User: The target is a hemerythrin-like domain-containing protein from Pseudomonadota.

Target sequence: MADLIEWQSHLNLGIAPLDYQHRELAGMLNLLGNALADPGHDHAELLQRIHRHARAHFLYEEKLMLSIGFRDSVGHQREHTMLLAELTSLTRAVVAGQAPLDHEFMSSLRHWFLAHLVTSDREFAACYLLANPVDDTAPEH

Starting minibinder: SKELIYLINRFLKYFNRIIRRYKLILKFYEQAKNSGDGEDKEELIKIILKLIKNIVEEIEDIKEISKEIKEVVKEEIKKEKQ

Here is the predicted structure of the unmutated complex.
Amino acid sequence: MADLIEWQSHLNLGIAPLDYQHRELAGMLNLLGNALADPGHDHAELLQRIHRHARAHFLYEEKLMLSIGFRDSVGHQREHTMLLAELTSLTRAVVAGQAPLDHEFMSSLRHWFLAHLVTSDREFAACYLLANPVDDTAPEH
Amino acid sequence: SKELIYLINRFLKYFNRIIRRYKLILKFYEQAKNSGDGEDKEELIKIILKLIKNIVEEIEDIKEISKEIKEVVKEEIKKEKQ
């Protein structure tokens, strides 16, 4: 079965810690998707790991936003709150046996991950890179 | 008008965000009502309160967009009478 999220270079923001965290989260989603056929796997534990990673990742993003005085940091924080609440709702439904952990559920998680990354995170990254110009190639600066 | 359609579209986008939060609140509220005391009920309430706070803040954004819409409509009526 192909991975739920095939990482491609256009998904990188150009901010190494964020790119690493995004790849880790994609890897966890792929692990969950590959574990669907394994009834011995603790799917609830994987979902809770994904939630903890997403929460830590969003807090890290918010710290970077504050470090540059990002103008739309409040709107971004509201987005993170909504995305975490959506993930909590999906997780609770699976744990309570009210929704199956199946390919349609995994498609919802894929959409959840990619929608935030390709819209809100790219907007922030563009501002961050402008505020933190990359190239210090001069002999001393 | 082109400007009016743009502003209405912005209004609808903000309103859709509020609808998304409202639907989450309803789900968590039903879970909190059915939850036994000390079973994450406090965590559900914390999530609900964060979502309510966000809705209140987004309502302020909608109020500003609504003011812009009213001004554009007012100007368009003025032009038609001239």

All structures and binding effects here are computed predictions, not experimental measurements.

With the starting design as the reference, tell me whether the binder changes F28Y and E57A strengthen or weaken its hold on the target.

Reply: They are predicted to weaken it greatly. In the reference, F28 on the first helix rests against the target's A85, T88 and S89, while E57 on the second forms a salt bridge with the target's R78. The variant cannot be placed reliably, and neither change can be blamed alone.

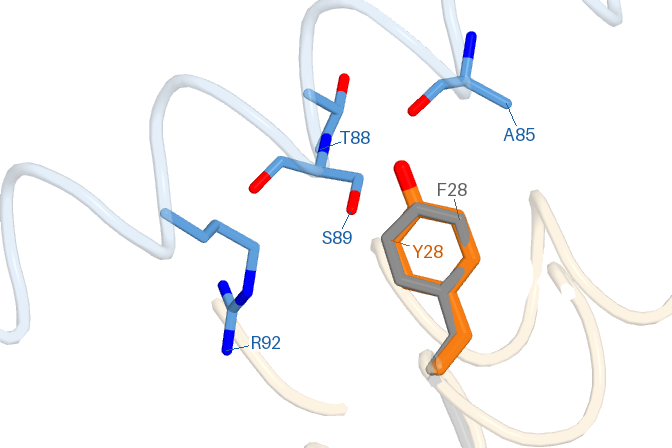
F28Y is overlaid on the reference pose near target A85, T88 and S89, with the old side chain gray, the new one orange and target residues blue. The close-ups each come from a single predicted structure, whose polar contacts are dashed; some don't hold up in repeat predictions, and the text doesn't count them.

User: With E58W, does the binder become less sticky?

Reply: Yes, it is predicted to be much less sticky. E58, on the second helix, lies against the target's R78. A bulky, neutral tryptophan may suit that positive neighbor poorly, though there is no dependable pose to confirm this.

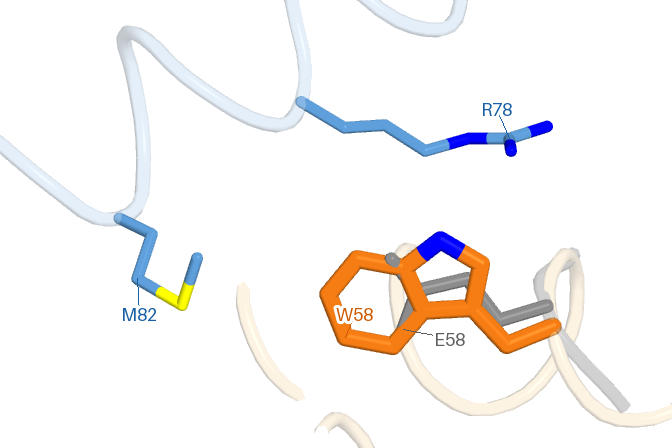
E58W is overlaid on the reference pose beside target R78 and M82.

User: Is the E57K variant better, worse or the same as the reference?

Reply: Far worse in the predictions. Lysine cannot keep E57's salt bridge to the target's R78. This version of the binder may depend on that attraction, but the variant's placement is too uncertain to tell.

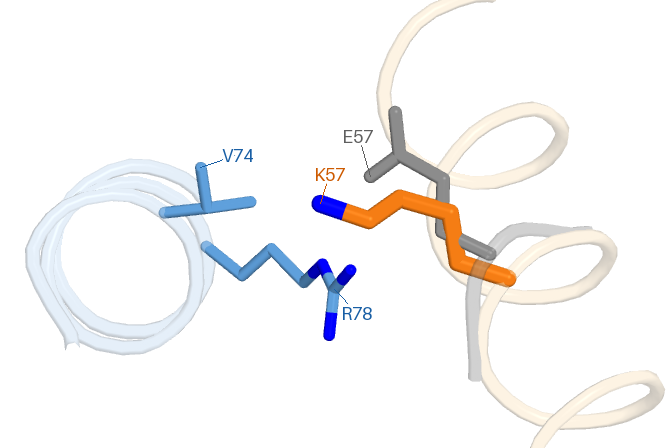
E57K is overlaid on the reference pose near target V74 and R78.

User: Tell me whether the variant with L51Y and N54L binds better or worse than the reference.

Reply: Predicted binding is far worse. On the second helix, L51 touches the target's A85 and N54 its R78. Tyrosine may crowd the first site, or leucine may be too greasy for the second, but no trustworthy pose emerges and the effects cannot be separated.

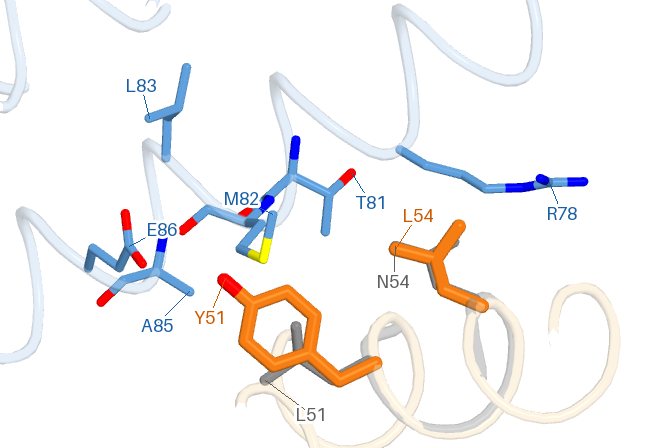
L51Y and N54L are overlaid on the reference pose near target R78, T81, M82 and A85.

User: Does R21M make the binder less sticky?

Reply: No, it is predicted to be far stickier, and this variant becomes the reference. R21, on the first helix, touches the target's R78 and M82 and hydrogen-bonds to the R78 backbone. M21 keeps only the M82 contact, plausibly giving a better nonpolar match while removing a positive charge beside R78.

Elsewhere, the binder's E3 gains a salt bridge to the target's R71 and Y6 settles against it, although R10 brings a like charge near R71 and N54 loses touch with R78.

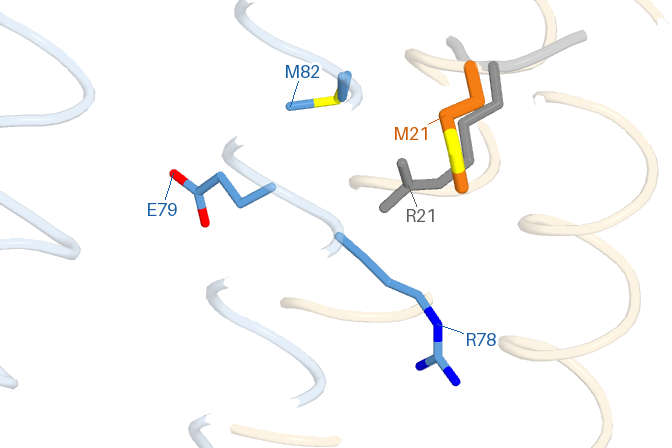
R21M is shown with target R78, E79 and M82.

User: Is E58D better, worse or the same?

Reply: Better, by prediction, so it is carried forward. The shorter acid keeps the salt bridge that E58 now makes with the target's R78, without lying against it. That may leave room for the binder's N54 and E57, which both gain contact with R78. Meanwhile, R10 eases away from the target's D72.

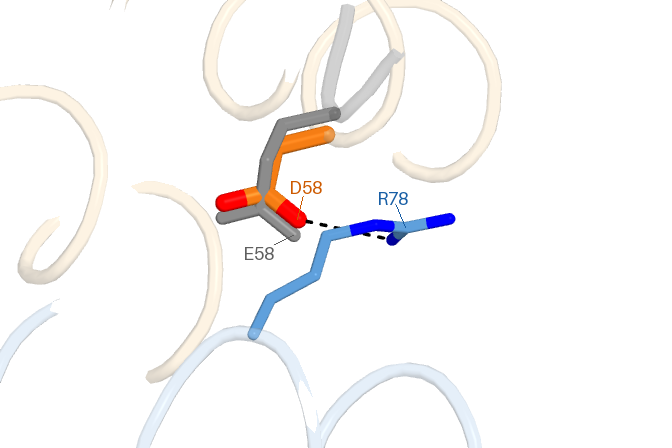
E58D is shown beside target R78.

User: With R10L, does the binder hold the target more tightly or less?

Reply: Neither; predicted binding is about equal, so the reference stays. R10, on the first helix, only grazes the target's D72. Leucine makes fuller contact, and the binder's R20 gains a salt bridge to the target's E79, without a net benefit.

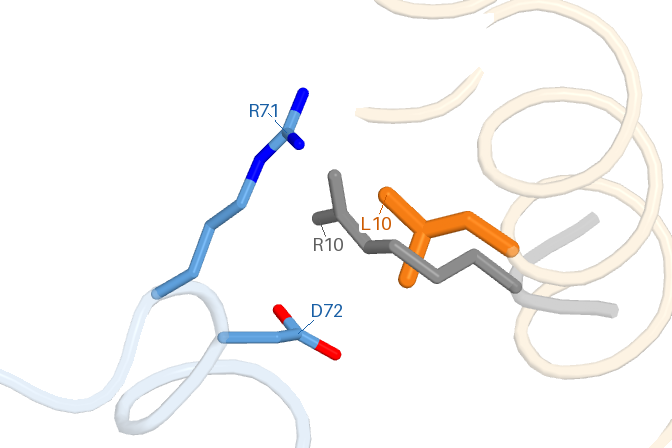
R10L is shown with target R71 and D72.

User: With L24R, does the binder become less sticky?

Reply: Yes, far less sticky in the predictions. L24, on the first helix, nestles against the target's A85 and E86. Arginine is probably too large for this spot despite the nearby acid, and the variant has no reliable placement.

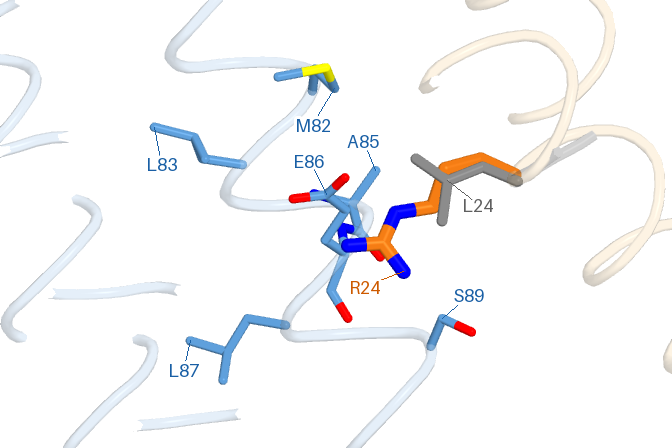
L24R is overlaid on the reference pose near target M82, A85, E86 and S89.

User: How does E76D compare with the reference?

Reply: It is predicted to be about the same and is not kept. Neither acid makes a lasting target contact from this position late in the second helix.

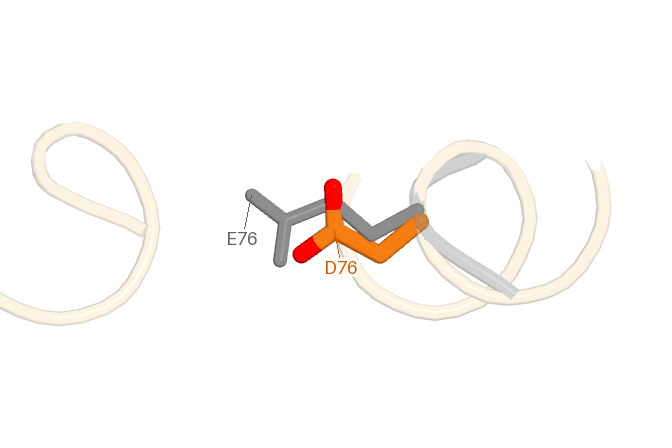
E76D is shown with the old binder overlaid on the new pose and no target residue close enough to draw.

User: Tell me whether L7F improves or weakens binding.

Reply: Neither; computed binding is about equal, so L7 stays. Neither side chain steadily engages the target from this first-helix site, so the ring presumably has little to add.

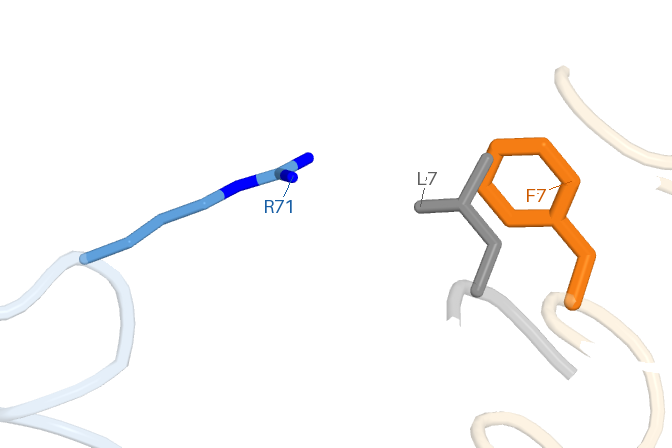
L7F is shown with target R71.

User: Is the binder less sticky with R20K?

Reply: Yes, it is expected to be less sticky. R20, on the first helix, touches the target's M82 and forms a salt bridge with its E86. Lysine keeps the M82 contact but loses the bridge, suggesting that arginine's reach and broad charged tip matter beyond charge alone.

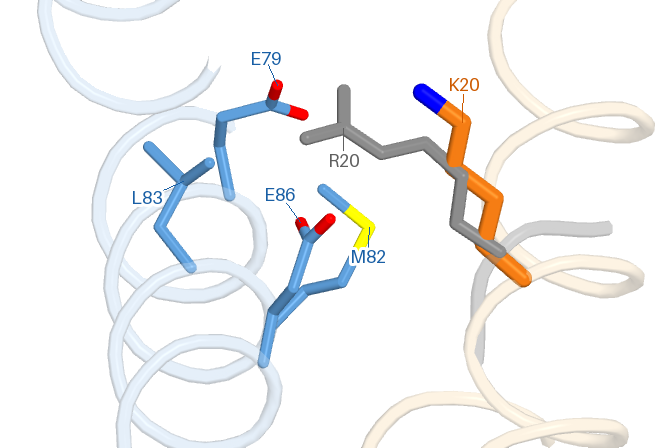
R20K is shown with target E79, M82 and E86.

User: Is K50Y with N54S better, worse or the same?

Reply: Worse, by prediction. On the second helix, position 50 still touches the target's T81 and position 54 its R78. The contacts do not explain the decline, and neither change is tested alone.

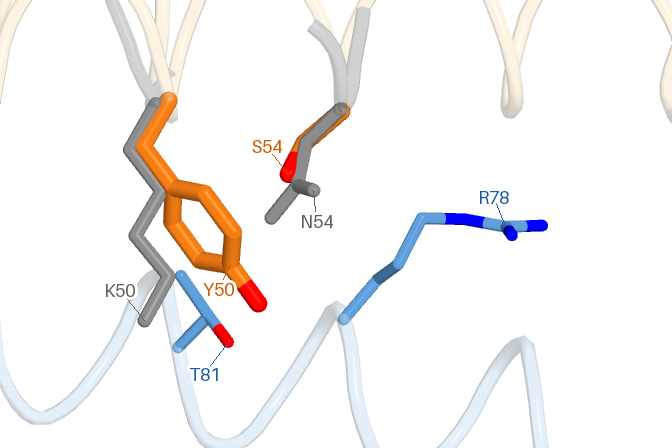
K50Y and N54S are shown with target R78 and T81.

User: Does the E57R variant bind better or worse than the reference?

Reply: Neither; modelled binding is about equal, and E57 stays. Arginine still lies against the target's R78 but gives up the salt bridge, so a positive charge here is not always harmful. E57K was tried before R21M and E58D, and the present interface may better absorb the loss, or arginine may simply fit better than lysine.

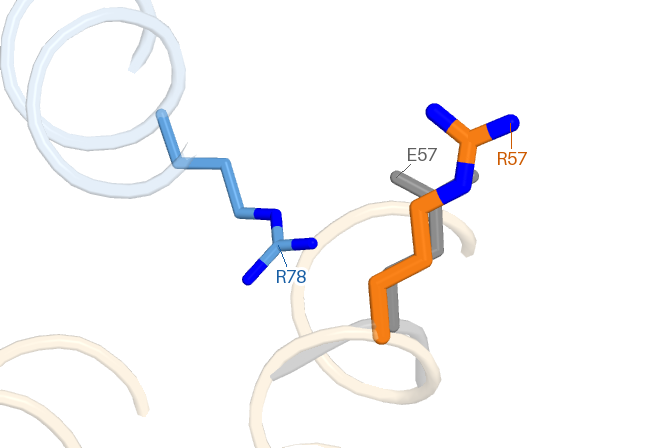
E57R is shown beside target R78.

User: With Q31R and D40I together, does the binder become less sticky?

Reply: Yes, predicted binding falls sharply. The reference holds the target's R92 through a hydrogen bond from Q31 on the first helix and a salt bridge from D40 on the second. The variant has no dependable pose. Adding a like charge and removing the acid could each disrupt that grip.

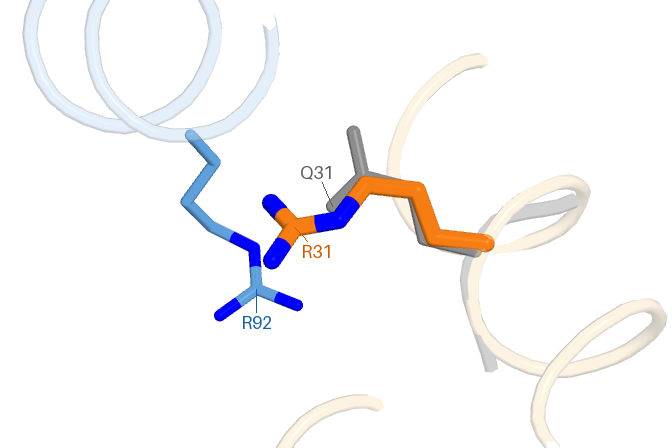
Q31R is overlaid on the reference pose beside target R92.

User: Is L24Y better, worse or the same?

Reply: Far worse in the predictions. Tyrosine hydrogen-bonds to the target's E86 and touches E86 and S89, but loses leucine's contact with A85. Together with L24R, this suggests that a compact nonpolar fit over A85 is worth more than an added polar bond.

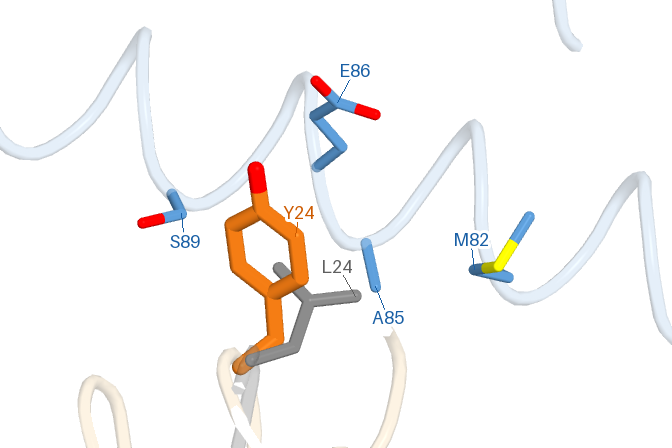
L24Y is shown with target A85, E86 and S89.

User: Tell me whether the binder grips the target better or worse with L12F and L44I.

Reply: Better, by prediction, and both changes enter the reference. Position 12, on the first helix, has no persistent target contact before or after, while position 44, on the second, touches the target's R92 either way. The binder's Q31 gains a hydrogen bond to the target's S89 backbone and closer contact with R92. A subtle repositioning may explain the gain, but neither change can be credited alone.

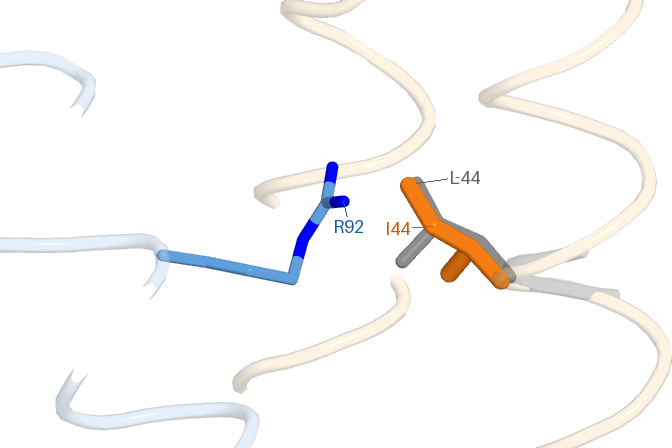
L44I is shown beside target R92.

User: On this reference, does R10L make the binder less sticky?

Reply: No, it is predicted to be about equally sticky, so R10 stays. Here R10 forms a salt bridge with the target's D72 but sits near its positive R71. Leucine still touches D72 and sheds both the attraction and the repulsion, which may roughly cancel. The binder's R20 again gains a bridge to the target's E79.

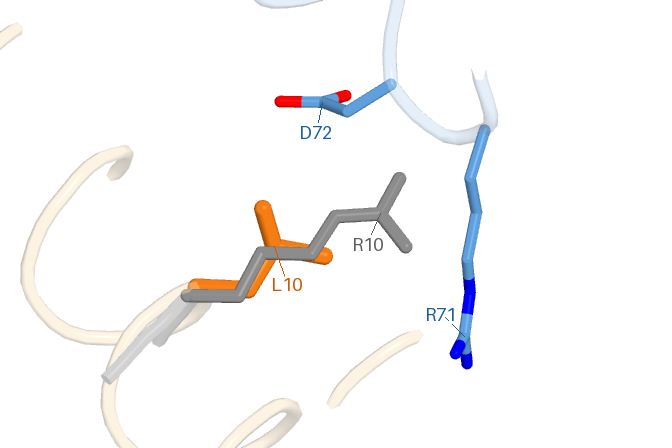
R10L is shown near target R71 and D72.

User: Which design is best overall, and what does this target want from a binder?

Reply: The best carries L12F, R21M, L44I and E58D. It has a confidently modelled interface and is predicted to bind far better than the start.

Final sequence: SKELIYLINRFFKYFNRIIRMYKLILKFYEQAKNSGDGEDKEEIIKIILKLIKNIVEDIEDIKEISKEIKEVVKEEIKKEKQ

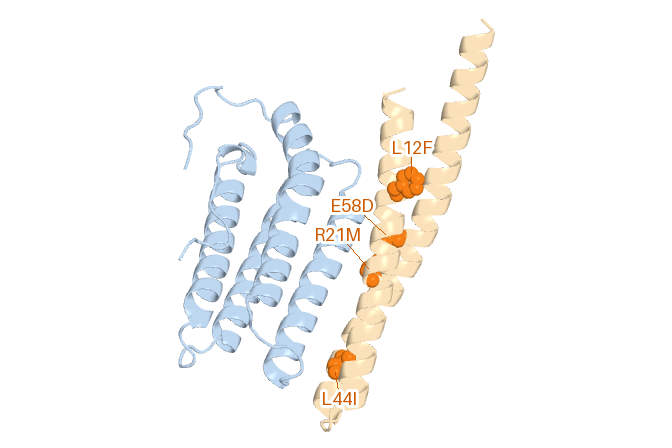
The final complex shows the target in pale blue and the binder in pale orange, with side chains that differ from the start as orange spheres.

The predictions favor a nonpolar center, with the binder's M21 against the target's M82, and L24, F28 and L51 around its A85.

Around that center, they favor acidic and polar partners for the target's arginines. The binder's D58, D61, E57 and N54 surround R78, with the shorter acid preferred at 58 and the acid at 57 replaceable in one later design. The binder's Q31 and D40 hold R92, with nonpolar I44 alongside. Arginine at binder position 20 reaches the target's E86. Further contacts, untested by direct changes, join the binder's E3 and Y6 to R71, K13 to E123, Y14 to D72, and R17 to G75.

The predictions disfavor large polar or charged side chains at 24, tryptophan at 58, lysine at 20, arginine at 21, and replacing both polar partners of the target's R92.